User: A loop tyrosine sits beside a mostly helical site on a Mov34/MPN/PAD-1 family protein from Myxococcia. How does this 63-residue minibinder meet that site?

The target, possibly one domain of the protein: MLNAHEILQQPAIRAQVDAHAMAWFPRECCGLLVEGPDGAEAVLLENLADKYHALDPETYPRQAEIAYILNPLKIMAQEEAGRRVVAIFHSHCGYGSYFSQEDIEQALAPRFEPDEPAQPRYPGVEYVVLNAHAEGVRGYRSFRFDDASGAFVESSRHGDIRGSKEQG

The starting binder: NKFKTSKDKAALVKQAKQAEKDGTLDEFIAFLEKEADTTEDPQLAFAIIEAVVQIKMEQKLKQ

Predicted structure:
């Protein structure tokens, strides 16, 4: 079974993911890395952040320049088709490949009691944060949920992961 | 045979229950997913996504 980093080492897939990030820049992109019987592929998705912000800015105060929202039916569709969702990817535009507190909260299952242990919304799925800048995607980090610590930890890094304002 | 969208999640879930009785649930879900992909209306997209997530989760519980 492939992980997110191994899939992104396939040049055709990496080029497709980078092109998607650049088409959205300076807005965040999003999508999936999946594995099926015929190999791995990228699934390029719409970032719904601006639509949801327009619908309800109180609940969705962040716009697509600093947030992403994907359609979860696209994840379900992969599983229904017999493919494994390996990773969810999104881009940061100038901020570097940090897995922010907002990214972490979106990656966690809702808690009904405040003292429940943290659980991933999608068990076994990695998160890739692409470091997009005006000239291209400079690199990425990936993150996985570690059951032992109850938190997301870095699972890989590639290229330049630093933001232009985060150099310090 | 004529599926309708709605910005009301409850109305979509009600249509899904009728479609299940009629044997057309899979077709109704496919119709809704296509509408969510193509609409420019955020309220419609949101209602459809929320409704279909609920419908699919309820189907899983029956299995």
């Amino acid at each position: 079974m492939l992980n997110a980093h191994e899939i992104l080492q396939q040049p055709a897939i990496r080029a497709q993911v980078d092109a998607h990030a650049m088409a959205w820049f300076p807005r965040e992109c999003c999508g999936l890395l999946v594995e099926g019987p015929d190999g791995a592929e990228a699934v390029l998705l719409e970032n719904l952040a601006d639509k949801y912000h327009a619908l309800d800015p109180e609940t969705y105060p962040r716009q697509a320049e600093i947030a992403y929202i994907l359609n979860p039916l696209k994840i379900m569709a992969q599983e229904e088709a017999g493919r494994r969702v390996v990773a969810i990817f999104h881009s940061h535009c100038g901020y570097g490949s940090y897995f922010s507190q907002e990214d972490i909260e979106q990656a966690l299952a809702p808690r009904f009691e405040p003292d429940e242990p943290a659980q991933p919304r999608y068990p076994g799925v990695e998160y890739v944060v692409l470091n997009a800048h005006a000239e291209g995607v400079r690199g990425y980090r990936s993150f996985r949920f570690d059951d032992a610590s109850g938190a997301f930890v870095e699972s890989s890094r590639h290229g330049d992961i630093r933001g232009s304002k985060e150099q310090g | 045979n004529k599926f309708k969208t709605s910005k009301d999640k409850a109305a979509l879930v009600k249509q899904a229950k009728q479609a299940e009785k009629d044997g057309t649930l899979d077709e109704f879900i496919a119709f809704l997913e296509k509408e969510a992909d193509t609409t420019e209306d955020p309220q419609l997209a949101f209602a459809i996504i929320e409704a279909v997530v609920q419908i699919k989760m309820e189907q899983k519980l029956k299995q």

Expert: All structures and binding effects here are computed predictions, not laboratory measurements. The binder mainly uses helix 3. Its F46 rests against that tyrosine, Y60, and target Y52 and L55. Farther along, binder I49 meets target N71 and P72, while binder V52 and V53 cover target L73. Salt bridges join binder D37 to target K74 and binder K56 to target E80.

User: What do the binder mutations E33->P, I49->K and M57->Y do?

Expert: Predicted binding is sharply reduced, and the mutant has no reliable placement. Originally, E33 grazes target L73, I49 meets target N71 and P72, and M57 has no stable partner. Proline may disrupt helix 2, or lysine may bury a charge, but their effects cannot be separated.

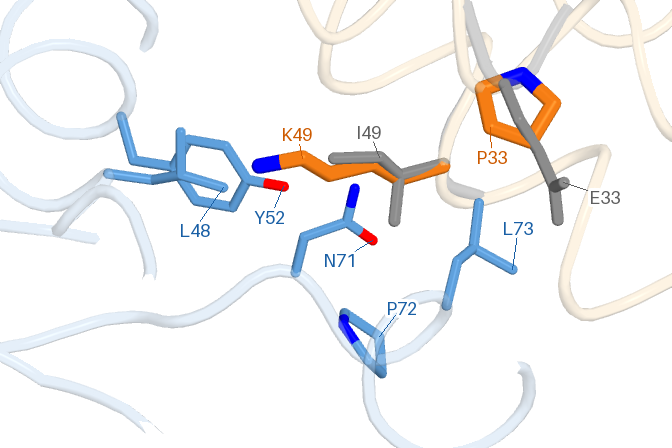
I49->K and E33->P are overlaid on the earlier pose near target N71, P72 and L73, with old side chains gray, new ones orange and target residues blue. The close-ups each come from a single predicted structure, whose polar contacts are dashed; a bond that most other predictions lack is treated as absent in the text.

User: And Q43->M alone?

Expert: The modelled interface deteriorates badly. Q43, on helix 3, lies against target L55. Methionine might seem a natural partner for leucine, but this mutant cannot be placed confidently, so no new contacts explain the loss.

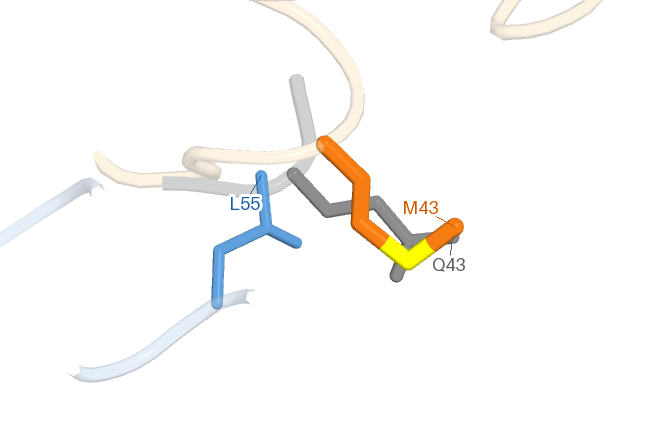
Q43->M is shown beside target L55.

User: What about D37->N, P42->V and I49->S?

Expert: Together they are expected to reduce affinity greatly, leaving the pose uncertain. Asparagine removes the helix 2 charge that pairs with target K74, valine replaces a proline touching target K51, and serine offers target N71 and P72 less surface than isoleucine. Any of these could contribute.

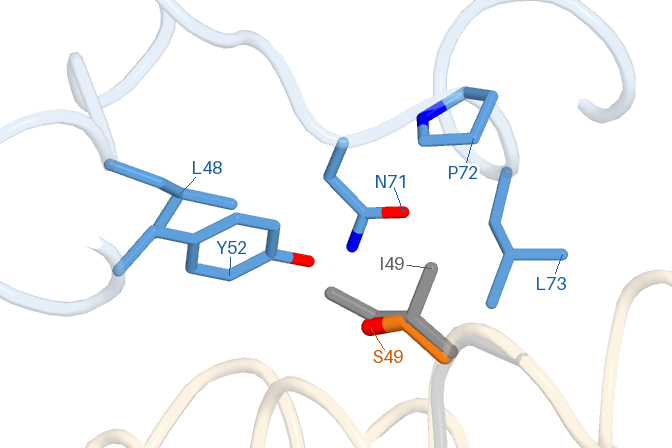
I49->S is overlaid on the earlier pose near target N71, P72 and L73.

User: How does M57->F fare?

Expert: Predicted binding is much reduced. Neither side chain at this helix 3 position holds a contact with the target, and binder V53 even gains one with target M76. The contacts do not explain the result.

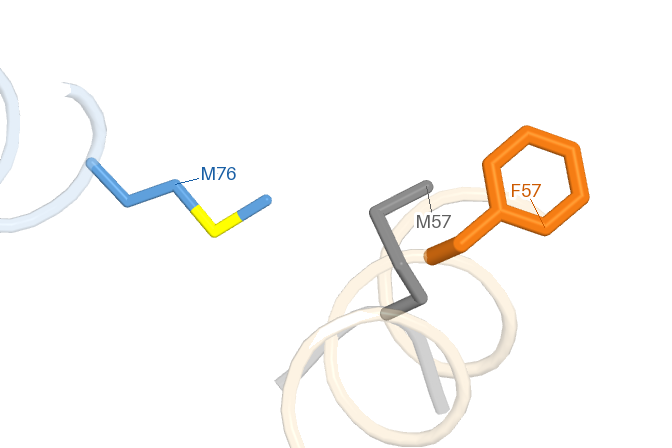
M57->F appears with target M76.

User: Suppose the mutations are D37->R, P42->Y and Q43->R?

Expert: The modelled interface deteriorates severely, with no dependable pose. The original residues meet target K74, K51 and L55, respectively. Adding arginines near a surface bearing lysines plausibly brings repulsion, though the bulky tyrosine may also interfere.

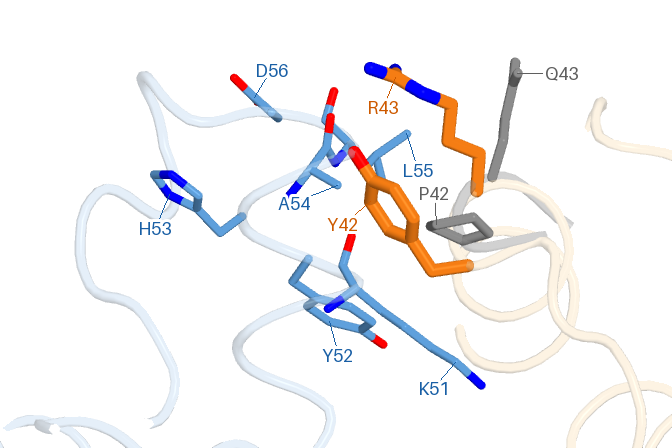
P42->Y and Q43->R are overlaid on the earlier pose near target K51 and L55.

User: What happens with E40->D, V52->M and K60->H?

Expert: Expected affinity falls steeply, and the binder's position becomes unclear. Beforehand, loop residue E40 brushes target K51, V52 sits against target L73, and K60 has no lasting contact. Methionine may fit against that leucine less well than compact valine, but it is not tested alone.

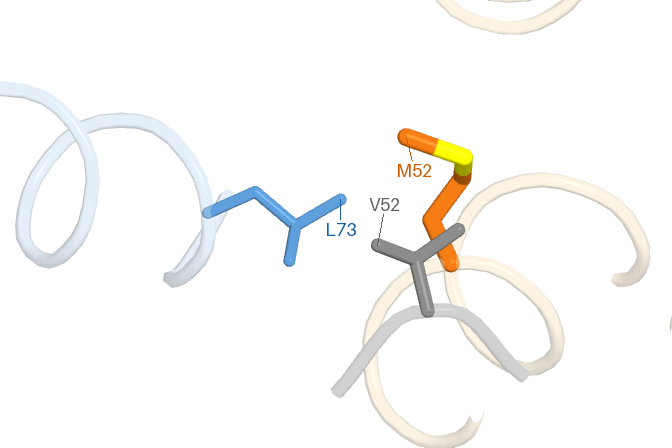
V52->M is shown beside target L73.

User: And E40->G, Q43->F and M57->I?

Expert: Predicted binding is greatly reduced, without a trustworthy pose. Of the replaced residues, only Q43 has a firm contact, with target L55. A ring might crowd that spot, and glycine might loosen the binder's loop.

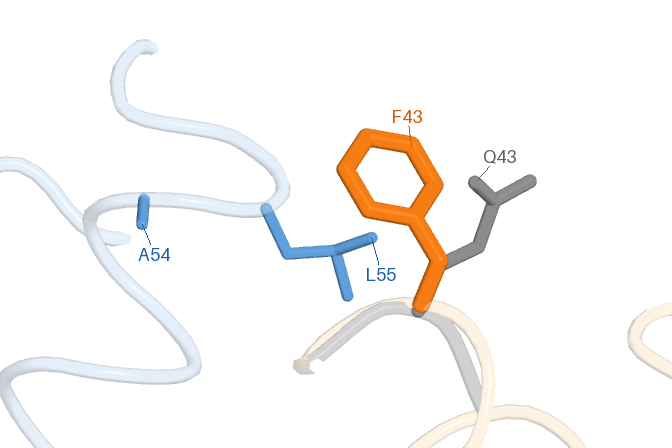
Q43->F appears with target A54 and L55.

User: What does E40->W do by itself?

Expert: It is expected to reduce affinity markedly. Glutamate's glancing contact with target K51 disappears, although binder I49 gains target L73. Losing a negative charge near that lysine could matter, but so faint a contact is an incomplete explanation.

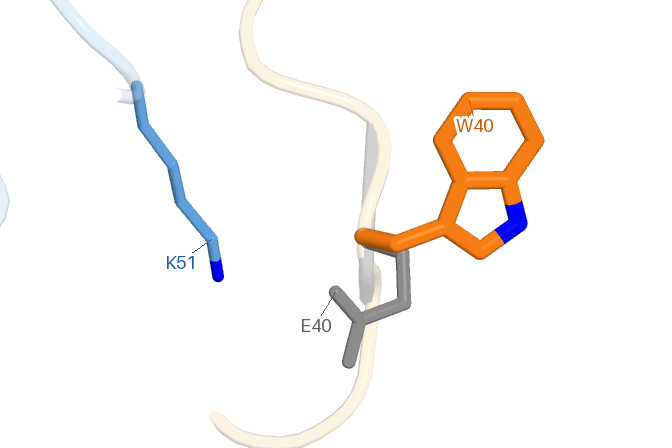
E40->W is shown with target K51.

User: How about F46->M, V53->T and K60->M?

Expert: The modelled interface deteriorates substantially. Methionine keeps phenylalanine's partners, target Y52, L55 and Y60, and binder position 60 stays unengaged. Where valine presses on target L73, the more polar threonine only skims target P72, L73 and M76. Looser packing there, or the missing ring at 46, may be responsible.

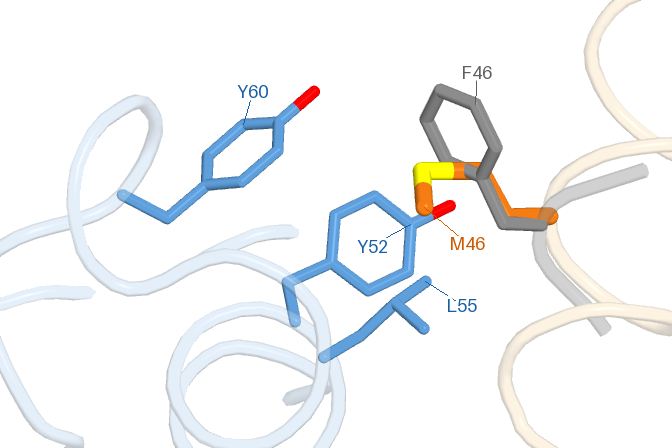
F46->M appears among target Y52, L55 and Y60.

User: What about Q43->V?

Expert: Predicted binding drops a long way. Valine still touches target L55, and binder I49 adds target L73, so the contacts give no clear cause. Since methionine also fares poorly, glutamine's polar end may be useful here.

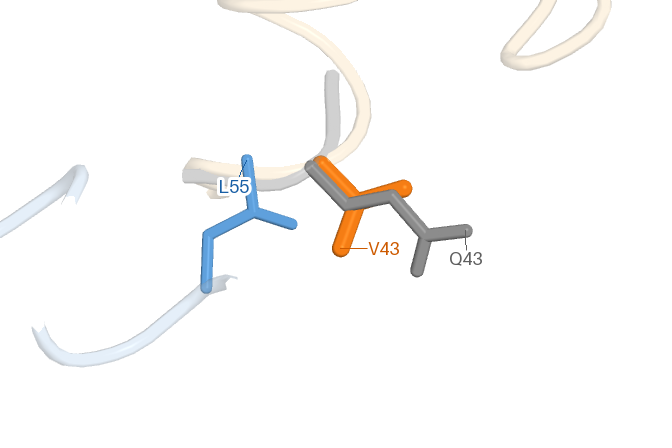
Q43->V is shown beside target L55.

User: And T39->F, Q43->I and I49->Q?

Expert: The modelled interface deteriorates heavily, and the binder shifts. Loop position 39 loses its backbone hydrogen bond to target K51. Position 43 trades target L55 for Y52, D56 and Y60, while position 49 moves from target N71 and P72 to L73.

Binder K9 and A10 now reach target P110, with A10 also touching F112. That apparently cannot offset binder D37, P42 and F46 parting from target K74, K51 and L55, respectively.

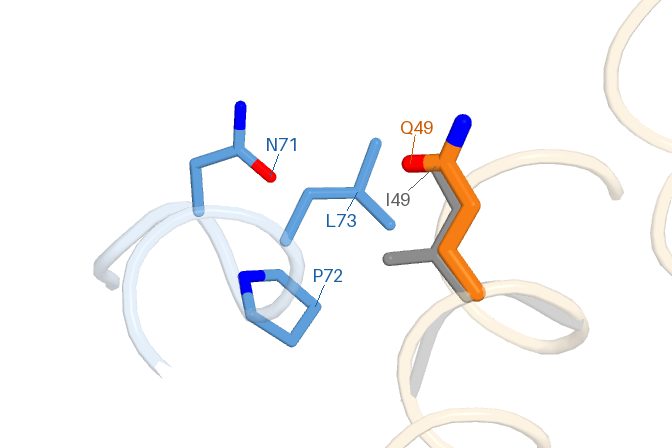
I49->Q is shown near target N71, P72 and L73, with the old binder overlaid on the new pose.

User: What follows from P42->L, F46->W and K56->H?

Expert: A large loss of affinity is predicted, with no settled pose. Larger side chains replace those meeting target K51, Y52, L55 and Y60, possibly crowding them. Histidine, shorter and mostly neutral, is also unlikely to reproduce lysine's packing against target M76 and salt bridge to E80.

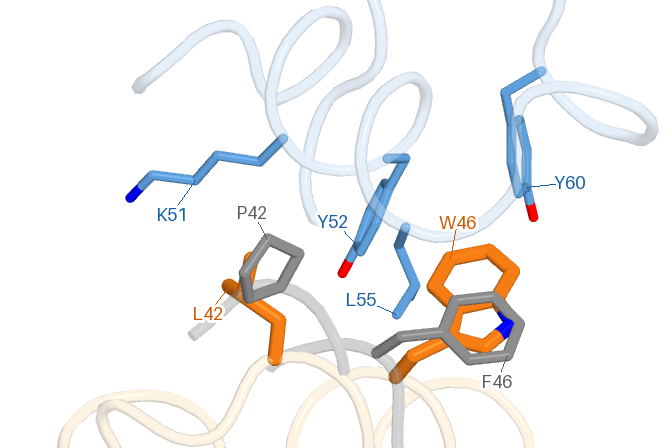
F46->W and P42->L appear with target K51, Y52, L55 and Y60.

User: How do F46->A, I49->W and K60->R fare?

Expert: Predicted binding is strongly reduced, and the new contacts are uncertain. Alanine removes the ring lying against target Y52, L55 and Y60, while tryptophan may be too large beside target N71 and P72. Binder K60 has no regular partner to lose.

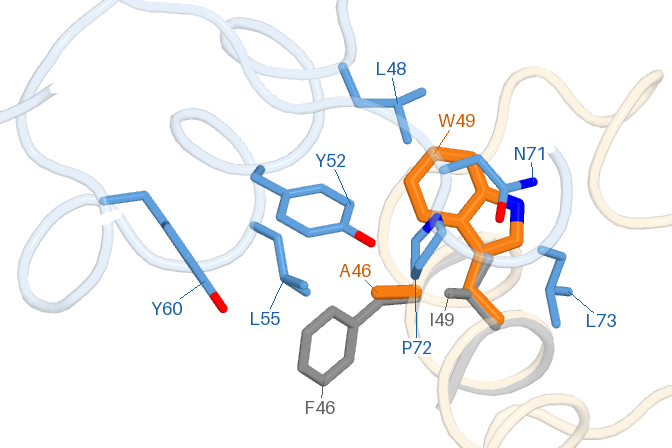
I49->W and F46->A are overlaid on the earlier pose near target Y52, Y60, N71 and P72.

User: What about A45->E?

Expert: The modelled interface improves, and this mutant replaces the starting design as the running best. Alanine, on helix 3, makes no consistent contact, whereas glutamate reaches target K51 and forms a salt bridge. It also approaches the negatively charged target E46, but the attraction appears to outweigh that repulsion.

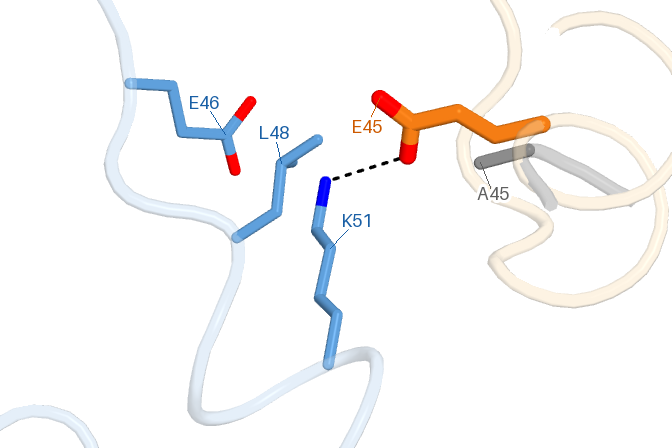
A45->E is shown with target E46, L48 and K51.

User: On that background, what do S6->I, Q43->R and I49->K do?

Expert: They are expected to reduce affinity sharply, and the binder adopts another pose. Position 43 leaves target L55 and only grazes Q119, while position 49 loses its hold on target N71 and P72. Loop position 6 is unengaged either way. The added positive charges probably suit the original packing poorly.

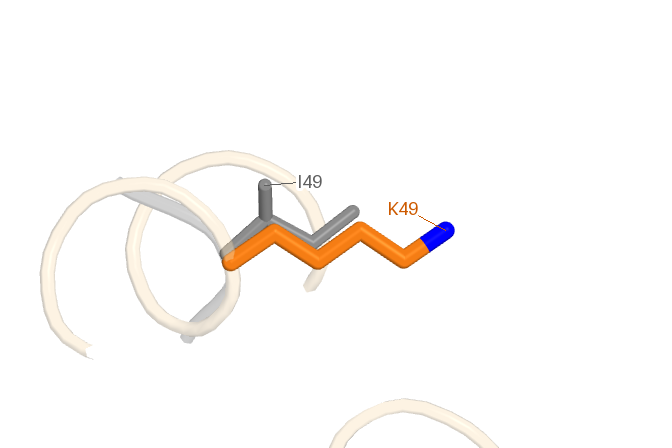
I49->K is shown with the old binder overlaid on the new pose and no target residue near enough to draw.

User: And P42->V, F46->H and L61->A?

Expert: Predicted binding is improved, making this the running best, with E45 retained. Valine keeps proline's contact with target K51 and adds L55. Histidine preserves ring packing against target Y52, L55 and Y60, and its polar ring adds a hydrogen bond to Y60. Position 61 has no stable partner before or after, while binder M57 gains target M76. The added packing and hydrogen bond plausibly help, though no mutation is isolated.

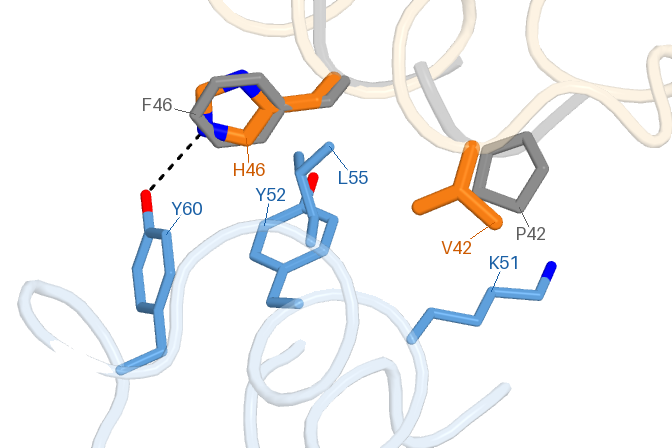
F46->H and P42->V appear with target K51, Y52, L55 and Y60.

User: What happens with E33->V, D37->A and V42->A?

Expert: Against the running best, the modelled interface deteriorates greatly. Position 33 still just brushes target L73, but A37 loses the salt bridge to target K74, and A42 keeps target K51 while losing L55. Binder V53 and M57 also release target L73 and M76, respectively. The shorter side chains may loosen the whole interface.

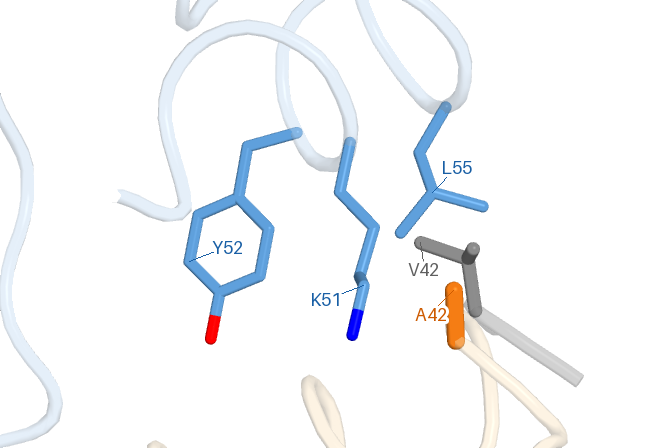
V42->A is shown with target K51, Y52 and L55.

User: Which design is best overall?

Expert: The one carrying P42->V, A45->E, F46->H and L61->A, which has a confidently modelled interface and is expected to enhance affinity greatly over the start.

Its sequence: NKFKTSKDKAALVKQAKQAEKDGTLDEFIAFLEKEADTTEDVQLEHAIIEAVVQIKMEQKAKQ

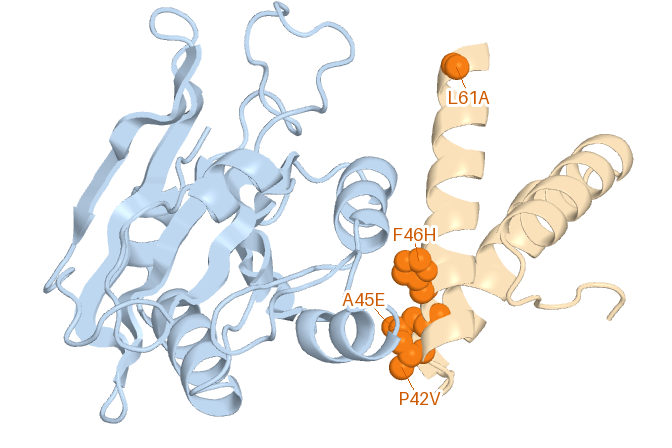
The final complex shows the target in pale blue, the binder in pale orange and the mutated side chains as orange spheres.

User: What does this target want from a binder?

Expert: The predictions favor a helix with compact packing residues flanked by complementary charges. At one end, binder V42 and Q43 meet target L55, and a modest ring able to hydrogen bond, H46, engages target Y52 and Y60. Farther along, nonpolar I49, V52, V53 and M57 cover the target's P72, L73 and M76 patch. Acidic D37 and E45 pair with target K74 and K51, and basic K56 with target E80.

The predictions disfavor methionine or valine at binder position 43, tryptophan at 40 and phenylalanine at 57. Less certainly, because those mutations come in groups, they argue against removing the salt bridges, dropping or enlarging the ring at 46, and putting charged, polar or very bulky side chains at 49.